Substitutions in a minibinder against a Myxococcia acyltransferase domain protein

The starting design was a helical minibinder of 81 residues, modelled with its first helix lying across a hydrophobic patch on the target and its second and third helices reaching nearby arginines. The target was a phospholipid/glycerol acyltransferase domain-containing protein from Myxococcia, possibly a single domain of it.

Target sequence: MGSGQEPQTDRTGAMSRDPGMARRHARQRAVSMAASPIWVTGGVLLMRFYFRYRIANVRKLREQYRRIRAQSDAPMLVCANHLTLVDSFLIIWALGSGFYLVRHPDELPWNTPESTNFGRNAFTKSLIFLAKCIPITRGGAREDVGDVLERVKHLLVRGETALLFPEAGRSRSGRVEEASAAWGVGRIVGAVPGCRVLCVYLRGREQETWGDFPVKGDTMDVQLACIEPKSDAKGVRRSRDLAQQIVRQIVRMEEDYFDARQ

Starting design: MPPNTPAERLARILQLGAAMIAIWVLDRAASTPEERARADELRRQIMAGSDDETDAWVDGRASPDVGRRMMRFFRDVARNL

Structure prediction before any mutation:
């Protein structure tokens, strides 16, 4: 149904789609969309009034995003650099006002946060579930990581959106590193025909390196560039090539950011 | 003009949150072109000012137009729900 893979129906089930995955995705989606007015509103108010963050040139940025989405109905994956714990929500809010987001819960991207710290608190587990999050354990069981990747492929094919960090974690150097490109994003793009990638570069003006939160009151600069990565390579080299194209684009956006500050 | 107390500031933040929720409700309830046009008008009312003006209003700085827009918005929402 939502899998791009042919089912393998023997009793081992190895490397086949999770038979209940589509049902679990649909259930979480329904709950998350119903809850979205609350968590979208809460998040926007938190960013605006507790943290006092601002987004530079946000009207033009949102117009640019609308034009990019309007150009095609093809699947779209959002890929960004990662410096802080709140980057996912900052990007969501950069792409749409609170009033826009509450009207378009279907456009809210799915995220794959690291799950190792969230399993200890029922409150954060509930927040993740309600906020279109599919937790993933880096280095966890192989089938668990594969199941998350298959779910992301499923939702993209359905016309939903995901937001991923192709460097896998927050950049410890404070800069985008081509060598840190994670192959998972390449596996996803390679398996979704015609997948467009919206590359996002996000940085607070006072953000010198990685951290938990941007400085309170900081202004975020955001750049967008949409690409459609392609590769003639095969196997794992194809996935690596696609992931590298995405990270290279984000590196160019970072270079532009720092060049403009000279 | 004195800044808002923490309680006054919180009340205004909650009003803004309630406005976002109200827009969501109106969007779900609208089923005819006339209802959608009315919901669009109410959205334009509440979005007419800048975020800077709304932030000033929350903090208690001089921003009388935002308060009037909020009052008009909720009155008009009540009439249409």
């Amino acid at each position: 149904m939502g899998s791009g893979q042919e089912p393998q129906t023997d009793r081992t089930g190895a490397m086949s789609r999770d038979p209940g995955m589509a049902r679990r995705h649909a259930r979480q989606r329904a709950v998350s969309m119903a809850a979205s007015p609350i968590w979208v509103t809460g998040g926007v108010l938190l960013m605006r009034f507790y943290f006092r963050y601002r987004i530079a040139n946000v009207r033009k940025l949102r117009e640019q995003y609308r034009r990019i989405r309007a150009q095609s109905d093809a699947p779209m994956l959002v890929c960004a650099n990662h410096l802080t714990l709140v980057d996912s929500f900052l990007i969501i809010w950069a792409l749409g006002s609170g009033f826009y987001l509450v009207r378009h819960p279907d456009e809210l991207p799915w995220n794959t946060p690291e799950s190792t710290n969230f399993g200890r608190n029922a409150f954060t587990k509930s927040l993740i579930f309600l906020a279109k999050c599919i937790p993933i354990t880096r280095g966890g069981a192989r089938e668990d990581v594969g199941d998350v990747l298959e779910r992301v492929k499923h939702l993209l094919v359905r016309g939903e959106t995901a937001l991923l960090f192709p460097e896998a974690g927050r950049s410890r150097s404070g800069r985008v590193e081509e060598a840190s490109a994670a192959w998972g994003v390449g596996r996803i793009v390679g398996a979704v025909p015609g997948c467009r990638v919206l590359c996002v570069y996000l940085r607070g003006r006072e953000q010198e390196t990685w951290g938990d939160f941007p400085v309170k009151g900081d202004t975020m600069d955001v750049q967008l560039a949409c690409i459609e990565p392609k590769s003639d390579a095969k196997g794992v080299r194809r996935s690596r090539d696609l992931a590298q194209q995405i990270v290279r684009q984000i590196v160019r956006m970072e270079e532009d950011y720092f060049d403009a500050r000279q | 003009m004195p800044p808002n107390t923490p309680a006054e500031r919180l009340a205004r933040i909650l009003q803004l949150g309630a406005a976002m929720i109200a827009i969501w409700v109106l969007d779900r309830a609208a089923s005819t072109p006339e209802e959608r046009a009315r919901a669009d008008e109410l959205r334009r009312q509440i979005m007419a000012g800048s975020d800077d003006e709304t932030d000033a209003w929350v903090d208690g700085r001089a921003s009388p137009d935002v308060g009037r827009r909020m009052m008009r918005f909720f009155r008009d929402v009540a009439r249409n729900l």

Binder I13, L16, A19 and M20 covered the patch around target L45, F49 and F99, while binder aspartates paired with target R48, R52, R54 and R103. All structures and binding effects here are model predictions, and experiments might show otherwise. Each mutant was made from, and compared with, the baseline, meaning the best design up to that point.

W24S replaced a helix 1 tryptophan that lay against target P37 and V102. The substitution was computed to be favorable and was carried forward. Serine kept both contacts and hydrogen-bonded to the V102 backbone, while binder R28 gained hydrogen bonds to target M33 and S36, and binder I21 met target T41. The helix may have settled into a better fit.

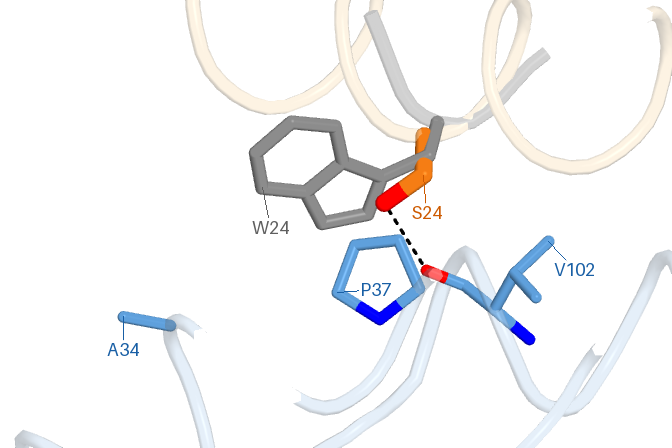
W24S with target A34, P37 and V102, showing the old side chain in gray, the new one in orange and target residues in blue. The close-ups each come from a single predicted structure, whose polar contacts are dashed; only those that persist from model to model count as bonds in the text.

R9K changed a helix 1 arginine that hydrogen-bonded to the backbone of target F49 and sat near the like charge of target R52. By the model, this mutant was far less likely to bind. Lysine held no steady contact, and the salt bridge from binder D59 to target R52 disappeared, as did contacts from binder M47 to target S97 and binder F73 to target F99. These scattered losses suggested a wider shift of the interface.

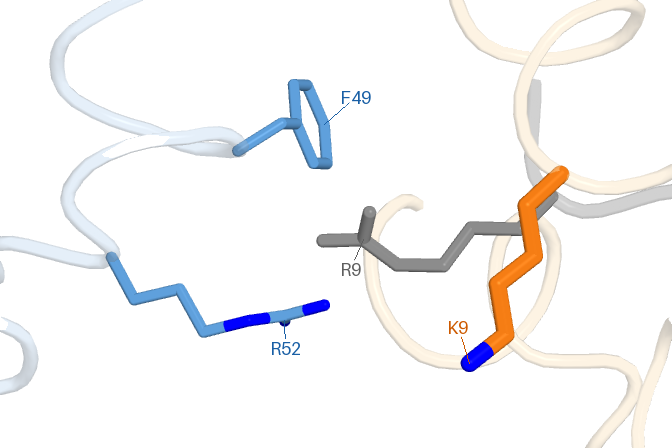
R9K beside target F49 and R52.

In helix 3, T54I altered a threonine that only grazed target R48. It was predicted to be very harmful. The model could not place the mutant reliably on the target, and the threonine's slight contact did not explain so large an effect.

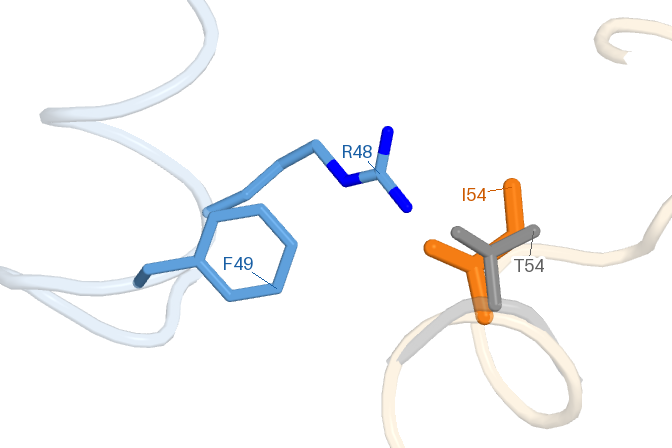
T54I laid onto the baseline pose, with target R48 and F49.

A39V enlarged a helix 2 alanine at the edge of target R103. This mutant was expected to be a stronger binder and became the baseline. Valine rested against R103, its extra methyl groups probably filling space beside the arginine's long side chain.

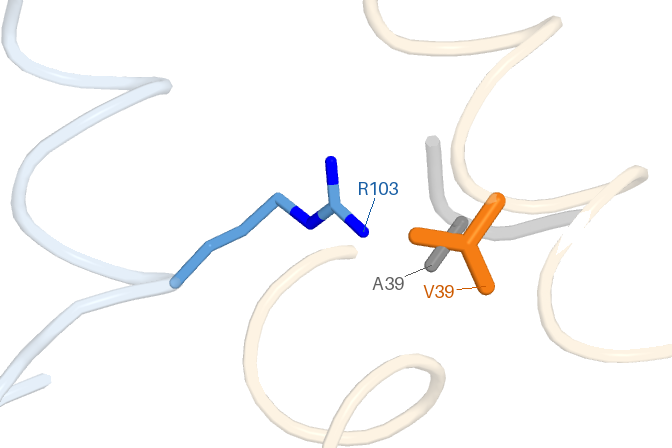
A39V next to target R103.

M20R exchanged a helix 1 methionine nestled among target T41, L45, G98 and F99. The change was computed to be highly unfavorable, and no dependable binding arrangement emerged. A likely cause was the cost of burying a charge in largely nonpolar surroundings.

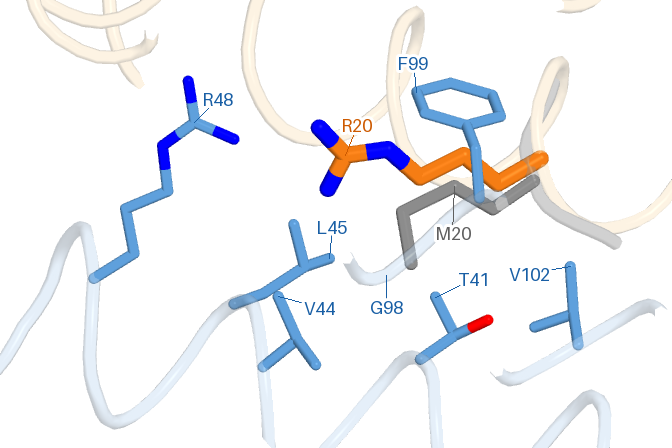
M20R laid onto the baseline pose, with target T41, V44, L45, R48, G98, F99 and V102.

R43E reversed the charge of a helix 2 arginine close to target R103. The mutant was far more likely to bind, by the model, and took over as the baseline. Glutamate formed a salt bridge with R103 and leaned against target F99, although binder D52 lost its bridge to target R54. Turning repulsion into attraction probably outweighed that loss.

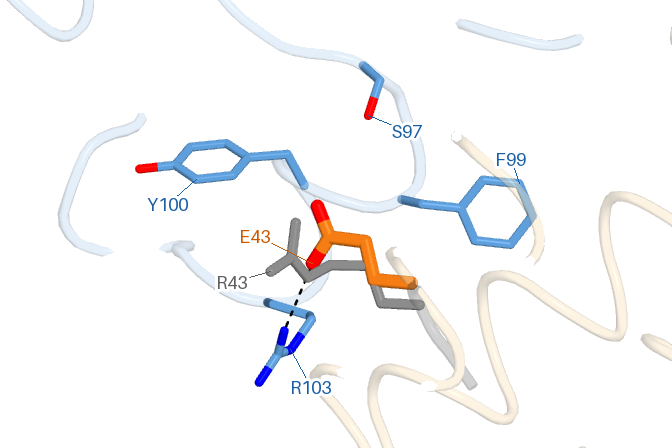
R43E with target S97, F99, Y100 and R103.

R9Q put a neutral amide in place of the arginine that bonded to the backbone of target F49. It was predicted to be harmless but brought no gain, and was not kept. Glutamine lacked that bond and only brushed target R52. Binder D55 gained contact with target F49, and binder D51 lost a backbone hydrogen bond to target R48. The arginine's bond thus seemed dispensable in this baseline.

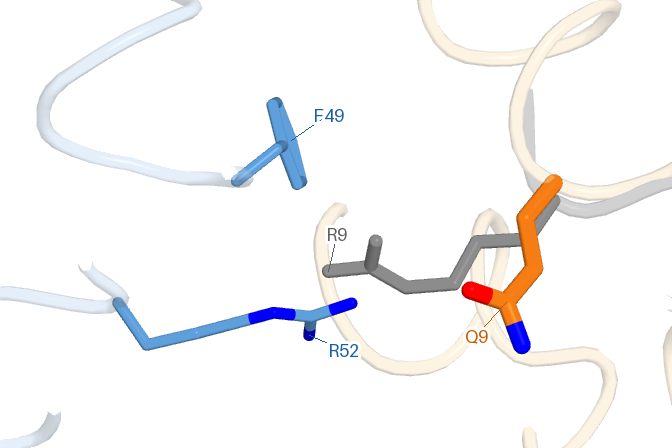
R9Q beside target F49 and R52.

D55W swapped out a helix 3 aspartate that formed a salt bridge with target R48. The result was expected to be a much weaker binder. Tryptophan lay against target R48 and F49, but the bridge was gone, along with backbone hydrogen bonds from binder M47 and G49 to target R59. Added nonpolar contact apparently could not replace the charge pair, and the bulk may have displaced the neighboring loop.

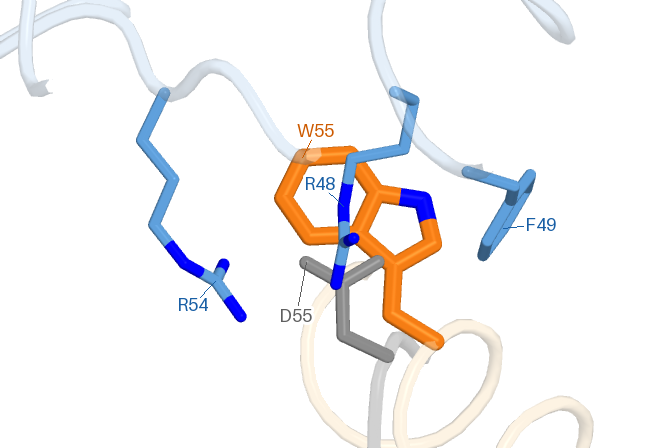
D55W with target R48, F49 and R54.

M47Q changed a helix 2 methionine that touched target S97 and made a backbone hydrogen bond to target R59. The substitution was computed to be neutral, so the baseline stood. Glutamine kept the backbone bond and hydrogen-bonded to S97, plausibly an even trade of packing for a polar contact.

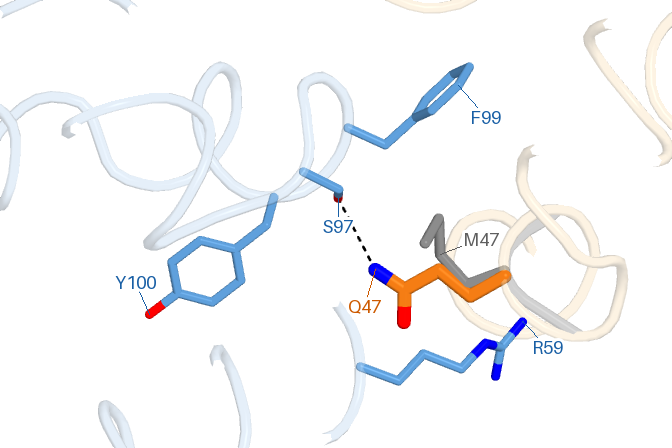
M47Q with target R59, S97, F99 and Y100.

A48K lengthened the adjacent alanine, which had only marginal contact with target R59. By the model, binding was about as likely as before, and alanine was retained. Lysine likewise hardly reached R59, perhaps explaining why its charge was tolerated. Elsewhere, binder D52 regained its bridge to target R54.

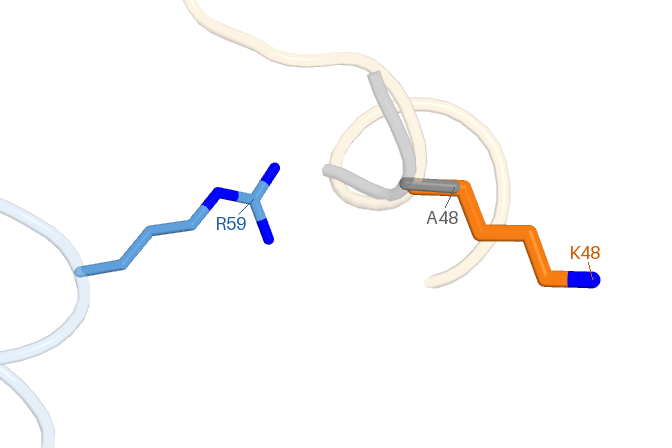
A48K next to target R59.

D27S removed a helix 1 carboxylate that sat against target R103 in a salt bridge. Predicted binding was essentially unchanged, and the baseline stayed. Serine still touched R103 and hydrogen-bonded to it, and the bridge from binder D52 to target R54 returned. With binder D40 and E43 also pairing with R103 in the baseline, this charge may have been redundant.

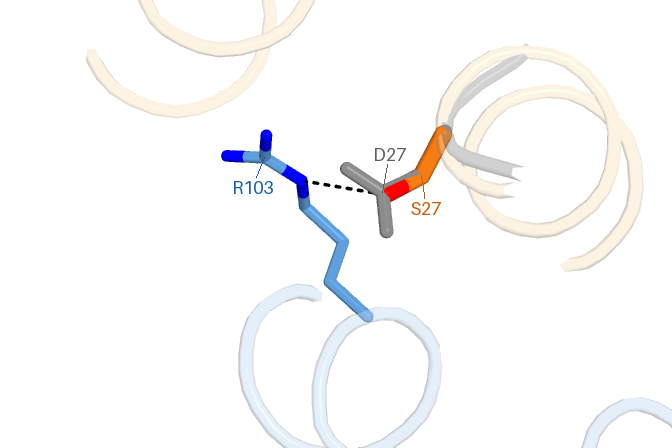
D27S next to target R103.

R9M placed a nonpolar side chain where arginine had bonded to the backbone of target F49, near target R52. It was predicted to be harmless, with no benefit to carry forward. Methionine only skimmed R52, and the contacts of binder D51 and D55 shifted as they had with glutamine. Loss of the backbone bond alone therefore seemed unable to explain the lysine result, although lysine was tried on an earlier baseline.

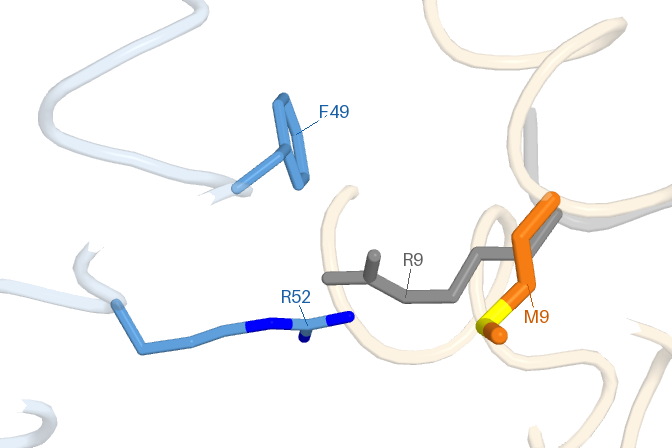
R9M beside target F49 and R52.

L16A shortened a helix 1 leucine that contacted target F49 and F99. The change was computed to be unfavorable. Alanine made only faint contact with target L45 and F49, and the hydrogen bonds from binder S24 to target V102 and binder M47 to target R59 were lost. The smaller residue probably left a gap in the hydrophobic center.

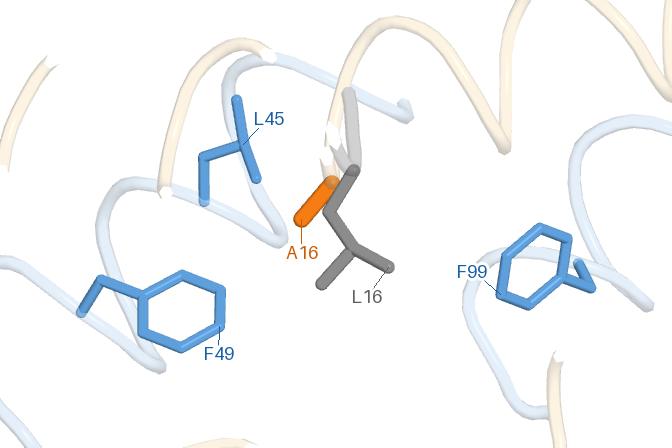
L16A with target L45, F49 and F99.

S24Y put an aromatic ring where serine touched target P37 and V102 and bonded to the V102 backbone. The mutant was expected to be neither a stronger nor a weaker binder, and serine stayed. Tyrosine kept both contacts without the hydrogen bond, while binder L16 and I21 lost touch with target F99 and T41, respectively. Neither small size nor that bond seemed essential, so the earlier gain may have come from relieving a poor fit particular to tryptophan.

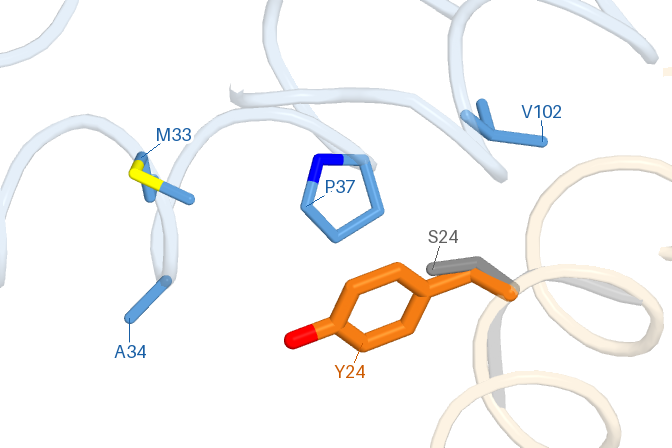
S24Y with target M33, A34, P37 and V102.

The best design overall was W24S+A39V+R43E. It had a confidently modelled interface and was expected to be a far stronger binder than the start.

Final design: MPPNTPAERLARILQLGAAMIAISVLDRAASTPEERARVDELERQIMAGSDDETDAWVDGRASPDVGRRMMRFFRDVARNL

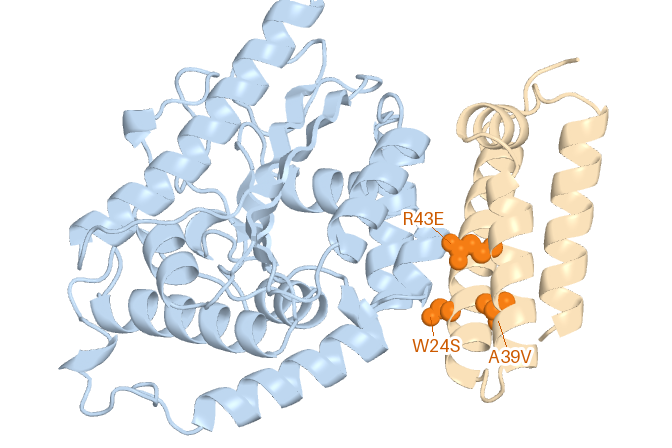
The final complex, with the target in pale blue, the binder in pale orange and the side chains of W24S+A39V+R43E as orange spheres.

Taken together, the predictions favored a nonpolar helix 1 face over target L45, F49 and F99, with substantial hydrophobic side chains at binder positions 16 and 20. Around target R103 they favored glutamate at binder position 43 and valine at 39, and opposite target R48 they favored keeping aspartate at binder position 55. Serine or tyrosine served at binder position 24, where serine outperformed tryptophan, and positions 27, 47 and 48 each accepted the polar alternative tried. Binder position 9 took arginine, glutamine or methionine. The binder changes to avoid, by the model, were positive charge at 20 or 43, truncation at 16, a bulky aromatic at 55 and, for less clear reasons, lysine at 9 and isoleucine at 54.